# Tuning a minibinder against a DUF4375 protein

The starting design was an 85-residue minibinder that laid its first and third helices against a largely helical target, a DUF4375 domain-containing protein from Weeksellaceae.

Target sequence: MNNQELIEKTYLEATKGIKEDWFFSDIPYWYSYVVNLSKHLQVTYLTVVLENQVLNGGFHQYFANSYGQFAKETIDALIEIGAFKNQIS

Starting binder: MSREMELIRLMLEAFLYILERKGNPEGIEKVREALELLDKIEEEEGEEEEKLEKIAEIIKEVLTEVKDDVAEFLAELLAKEEEES

A model of the two together, with the target as the first chain:
């Protein structure tokens, strides 16, 4: 399985529990679901979302589509990836 | 600085951290250019949307390249689970 296929499979697994109703809810079901994902699912979801939104419409789109609620968690995920690189040297 | 600009800065710094460990000097220069442009948004009135669009354009390749680092991180996590199970 190549890198792209691994990410796509993992992303699809991460999104299986997400319900469209959550995007219109005043209760933070979406945020709660994402922050409770297992590490590999969470990191994949957050980084794929960031890439897709920024590549398609820049940082403006990322925040306008409410993905900004995950910004801190996304920063943490990126830092963790960088720390992993340091550990395998 | 607005909250959104602060978050964008922290994201760019996190990308810089990854690229420094990866040893990608071209990516590092692109992220540093993006950080400089972000600073100009704070200093200059107007053109915020145009500058943010330029920032996204500058780091497009970085965003794509980091997916490989994500995949390597995932593969290591999954391999550890197999060893421990």
């Amino acid at each position: 399985m190549n890198n792209q296929e691994l990410i796509e499979k993992t992303y699809l697994e991460a999104t299986k529990g997400i319900k469209e109703d959550w995007f219109f809810s005043d209760i933070p079901y979406w945020y709660s679901y994402v922050v409770n994902l297992s590490k590999h699912l969470q990191v994949t979801y957050l980084t794929v979302v960031l890439e897709n939104q920024v590549l398609n419409g820049g940082f403006h789109q990322y925040f306008a589509n409410s993905y900004g609620q995950f910004a801190k968690e996304t920063i943490d995920a990126l830092i963790e990836i960088g720390a992993f690189k340091n550990q395998i040297s | 600085m607005s909250r959104e600009m602060e978050l964008i800065r922290l994201m760019l710094e996190a990308f810089l951290y990854i690229l420094e460990r990866k040893g990608n000097p071209e990516g590092i220069e692109k992220v540093r250019e993006a950080l400089e442009l972000l600073d100009k948004i704070e200093e200059e009135e107007g053109e915020e949307e145009e500058k943010l669009e330029k920032i996204a354009e500058i780091i497009k390749e970085v965003l794509t390249e980091v997916k490989d680092d994500v995949a390597e991180f995932l593969a290591e996590l999954l391999a550890k689970e197999e060893e421990e199970s």

Helix 1 ran along a mostly hydrophobic surface that included the target's F63, I75 and L78. Helix 3 stretched from the target's F59 to its H40, forming salt bridges with E51 and K85 on the way. Every structure and binding effect described here is a computational prediction, not a measurement.

## 1. D68→P

Carrying D68→P, the binder was predicted to attach about as firmly as before. The aspartate, in helix 3, had hydrogen-bonded to the target's N3, while proline made no lasting contact. That bond appeared dispensable, and the starting design remained the running best.

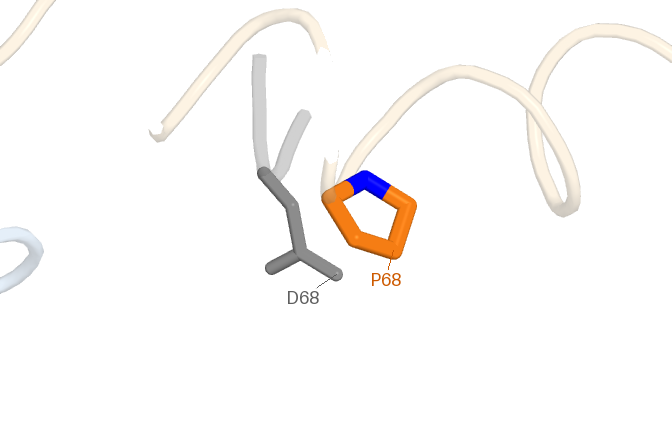
D68→P, with the old binder overlaid on the new pose, the old side chain gray and the new one orange; target residues, blue elsewhere, are too distant to appear. These views use one predicted model apiece and draw its polar contacts as dashes; the discussion ignores those that don't recur across predictions.

## 2. F73→I

The F73→I variant's predicted affinity was about the same as the running best's. In helix 3, phenylalanine had touched the target's V43, E80, I81 and F84. Isoleucine reached only the last two, suggesting that a smaller hydrophobic group sufficed. The mutation was not kept.

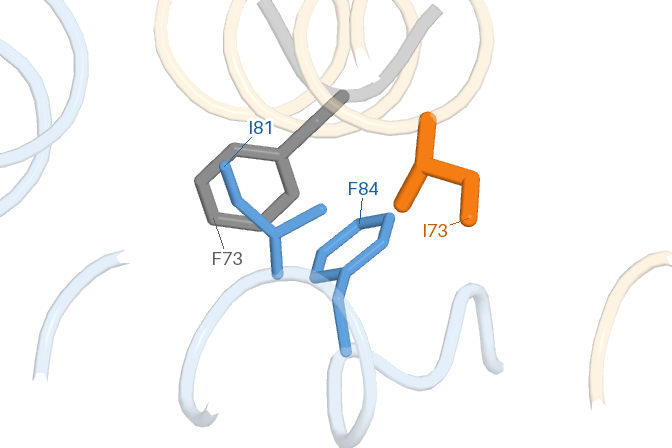
F73→I beside target I81 and F84, with the old binder overlaid on the new pose.

## 3. E53→D

Following E53→D, the complex showed improved predicted binding. The glutamate in helix 3 had lacked a steady partner, whereas aspartate hydrogen-bonded to the target's H60, as the binder's E49 now did too. The shorter side chain may have placed its carboxylate better for the histidine. This became the running best.

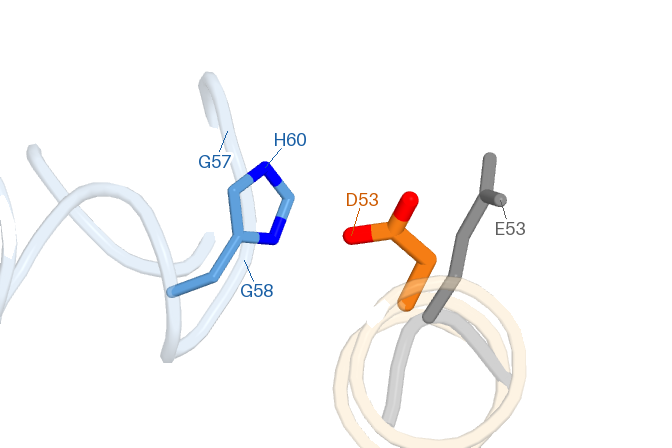
E53→D near target G57, G58 and H60.

## 4. L63→I

The computed verdict on L63→I was detrimental. Midway along helix 3, leucine had rested against the target's E51, V54 and L55. Isoleucine touched L50 and E51 instead, and the binder's E49 lost hold of target H60. Branching closer to the backbone probably fitted this patch less well, and leucine stayed.

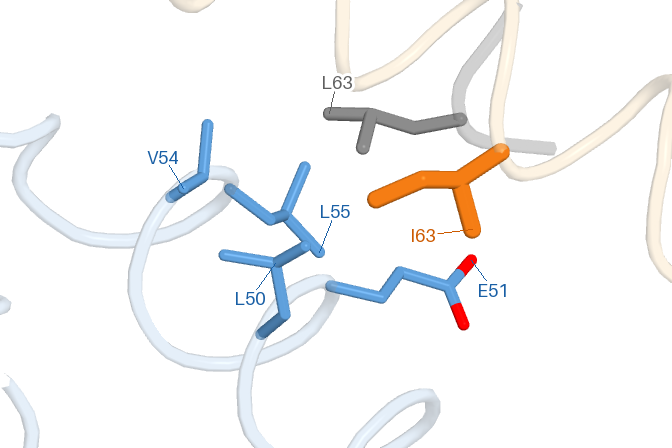
L63→I among target L50, E51, V54 and L55.

## 5. R21→K

With R21→K, the binder was expected to attach more firmly. Both side chains lay against the target's K85 and N86 at the end of helix 1, and both are positively charged. The binder's E49 also lost its hydrogen bond to target H60, so the contacts offered no clear explanation. K21 joined D53 in the running best.

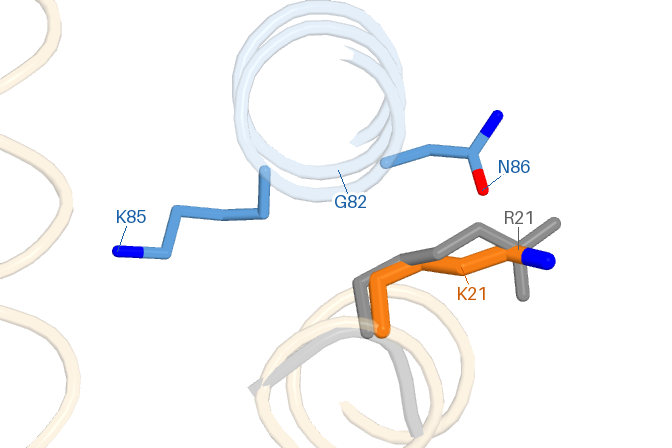
R21→K near target G82, K85 and N86.

## 6. L7→I

Predicted affinity for the L7→I variant was lower than for the running best. Either residue, early in helix 1, touched the target's F63 and A71. Elsewhere, however, binder M11 lost target A71, and binder L63 lost target V54 and L55, so any cost may have been indirect. The mutation was dropped.

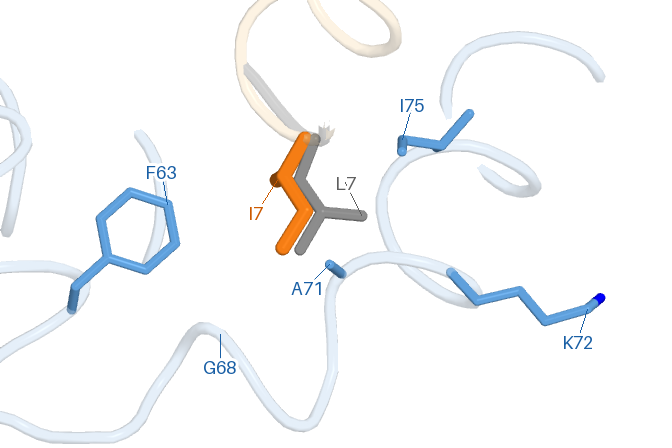
L7→I with target F63, G68, A71, K72 and I75.

## 7. M11→Q

After M11→Q, modelled binding was severely impaired. From the middle of helix 1, methionine had reached the target's L50, Y62, A71 and I75, but glutamine retained only I75. Although similar in length, it ends in a polar amide, a likely mismatch for this oily pocket. Methionine stayed.

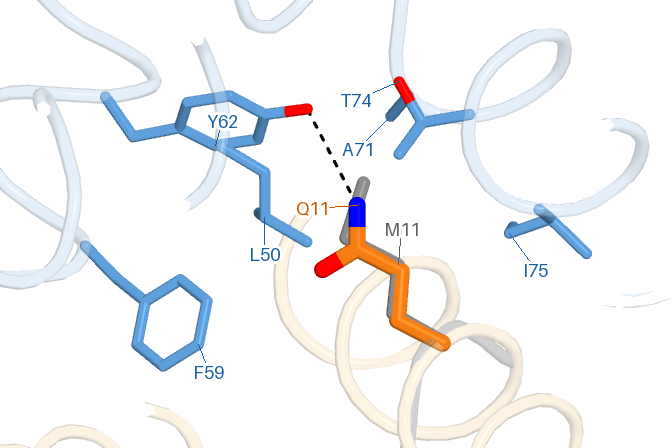
M11→Q amid target L50, F59, Y62, A71, T74 and I75.

## 8. A14→Y

A14→Y was computed to be highly detrimental. The alanine in helix 1 had sat against the target's L78, and with tyrosine the binder could not be placed with confidence. There was probably no room for a ring where a methyl group had fitted. The design was discarded.

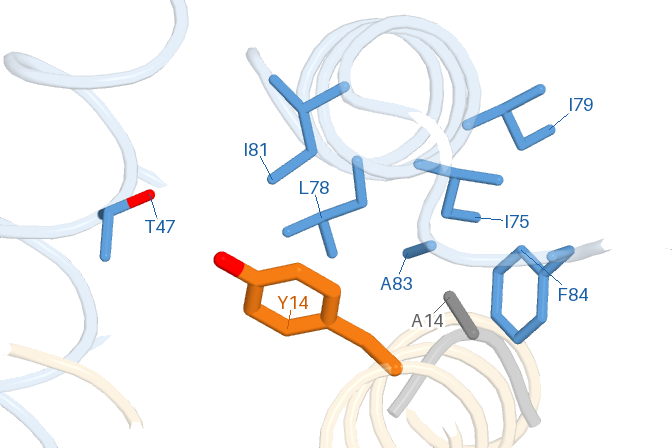
A14→Y with target T47, I75, L78, I79, I81, A83 and F84.

## 9. F15→Y and I55→V

Carrying F15→Y and I55→V, the binder was predicted to hold on more firmly. In helix 1, tyrosine kept phenylalanine's contacts with the target's L50 and L78. In helix 3, valine only grazed the target's F59, which isoleucine had pressed against, and binder A56 picked up that contact. This design alone could not apportion the credit, and both mutations entered the running best.

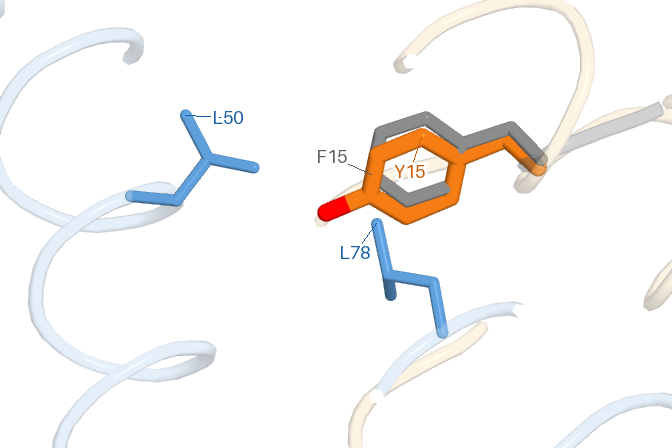
F15→Y beside target L50 and L78.

## 10. Y15→F

The Y15→F variant's predicted affinity was far below that of the running best. Phenylalanine still met the target's L50 and L78, but the pose shifted, and binder I18 and K21 lost target I81 and K85, respectively. With V55 present, the hydroxyl evidently mattered, though no hydrogen bond from it appeared to explain why. Tyrosine stayed.

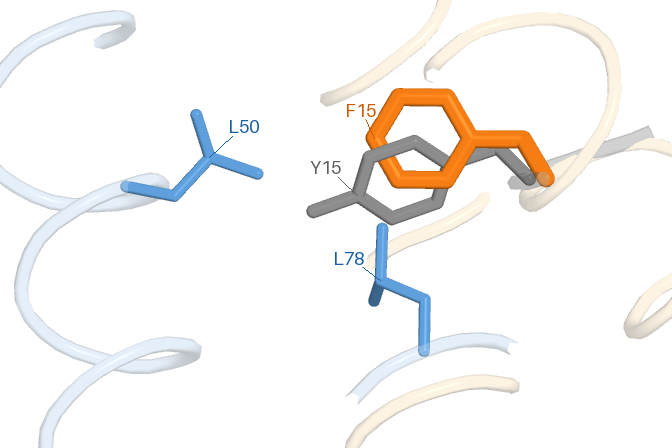
Y15→F beside target L50 and L78.

## 11. L7→I

Following L7→I, this time alongside Y15 and V55, predicted binding was essentially unchanged. Isoleucine again kept leucine's contacts with the target's F63 and A71, and now binder M11 held on to A71. The earlier penalty thus seemed to depend on the surrounding sequence. Leucine was retained.

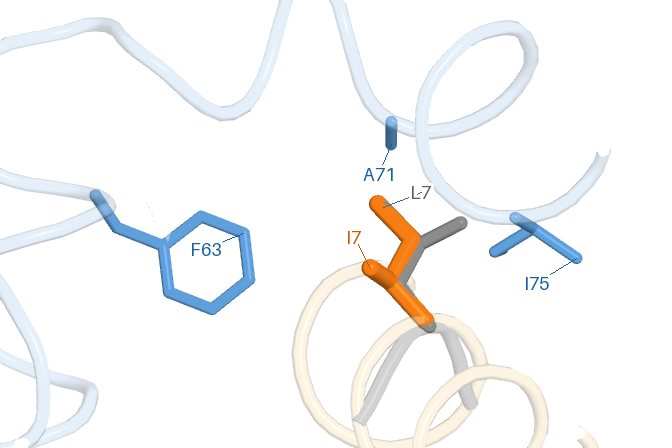
L7→I with target F63, A71 and I75.

## 12. I8→A and D68→N

Together, I8→A and D68→N were computed to be very damaging. In helix 1, isoleucine had bridged the target's F59 and F63, while alanine reached only F59. Asparagine lost aspartate's bond to target N3. The pose moved, and binder M11 and Y15 both shed contacts. Since proline had been tolerated at position 68, the lost bulk at position 8 was the likelier cause, but neither mutation was tested alone or kept.

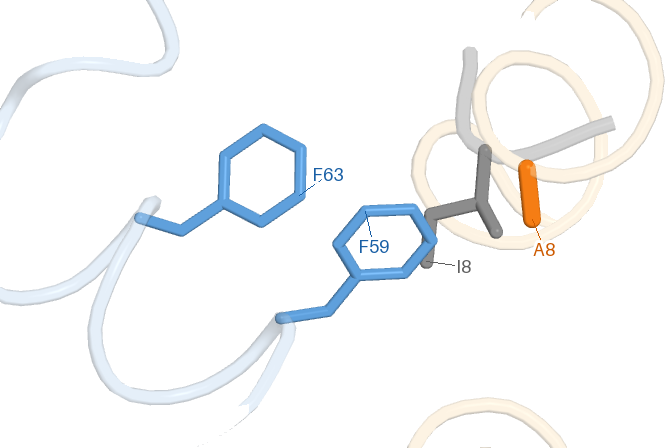
I8→A beside target F59 and F63.

## 13. V55→I

With V55→I, the binder was expected to attach with much the same firmness. Isoleucine restored the contact with target F59 that valine had hardly made, while binder A56 gave it up. This pointed to tyrosine as the source of design 9's gain. Valine stayed.

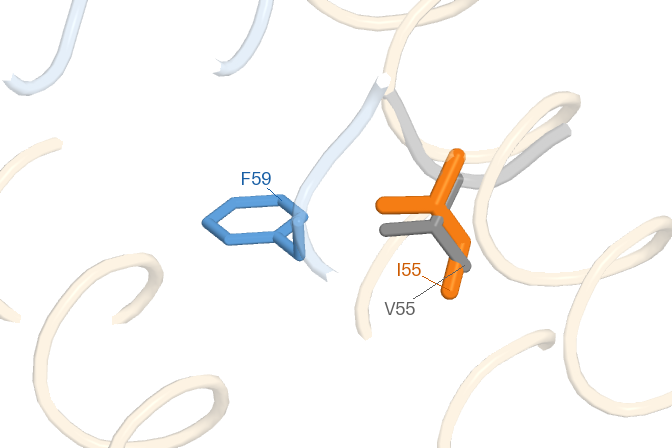
V55→I beside target F59.

## 14. E72→K

The E72→K variant had much lower predicted affinity than the running best. The glutamate in helix 3 had formed a salt bridge with the target's K85, whereas lysine merely brushed F84. Binder D69 also lost its packing against K85. Trading attraction for likely repulsion plausibly explained the drop, and glutamate stayed.

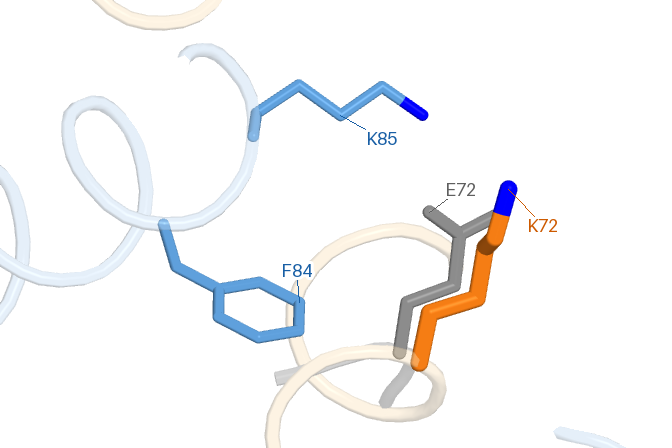
E72→K near target F84 and K85.

## 15. L74→R

After L74→R, the complex showed sharply impaired predicted binding. Late in helix 3, leucine had nestled against the target's L6, T10 and H40. Arginine instead met the target's I7, T44 and I81, with a hydrogen bond to T47 and a salt bridge to E51. The pose shifted, and these new polar links apparently could not replace the original hydrophobic fit. Leucine was kept.

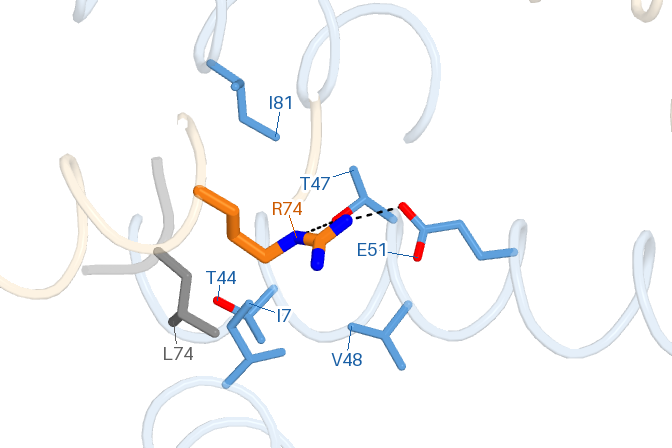
L74→R with target I7, T44, T47, V48, E51 and I81, the old binder overlaid on the new pose.

## 16. V70→P and L74→Q

The computed verdict on V70→P with L74→Q was strongly detrimental. Valine had contacted the target's I7, T47 and I81, and leucine its L6, T10 and H40, but the variant had no reliable pose. Proline may have distorted helix 3, or glutamine may have been too polar. Their effects could not be separated, and neither was kept.

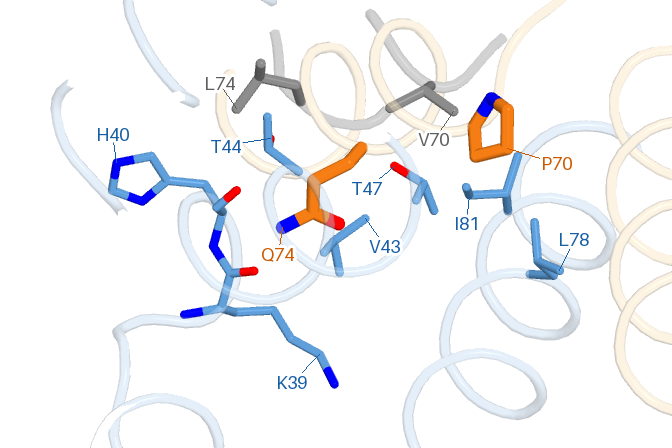
V70→P and L74→Q laid onto the earlier design's pose, with target K39, H40, V43, T44, T47, L78 and I81.

## What this target wants

The overall best was design 9, carrying F15→Y, R21→K, E53→D and I55→V. Its modelled interface was confident, and its predicted binding was far better than at the start.

Final binder: MSREMELIRLMLEAYLYILEKKGNPEGIEKVREALELLDKIEEEEGEEEEKLDKVAEIIKEVLTEVKDDVAEFLAELLAKEEEES

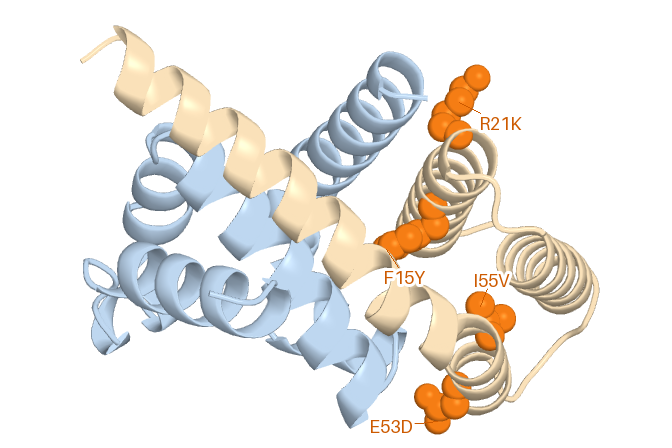
The final complex, with the target pale blue, the binder pale orange and side chains that differ from the start as orange spheres.

In binder helix 1, the predictions favored hydrophobic M11 in the pocket around target Y62, small A14 against target L78, tyrosine at position 15 and lysine at 21. They probably also favored a bulky hydrophobic residue at 8.

In helix 3, they favored leucines at 63 and 74, and an acidic E72 facing target K85. Aspartate beat glutamate at 53, although its bond to target H60 did not persist in the final model. Binder positions 55, 68 and 73 each tolerated a substitution, while position 7 depended on context.

The predictions argued against polar or charged groups at binder positions 11 and 74, bulk at 14, a positive charge at 72, and any assumption that a conservative swap is harmless.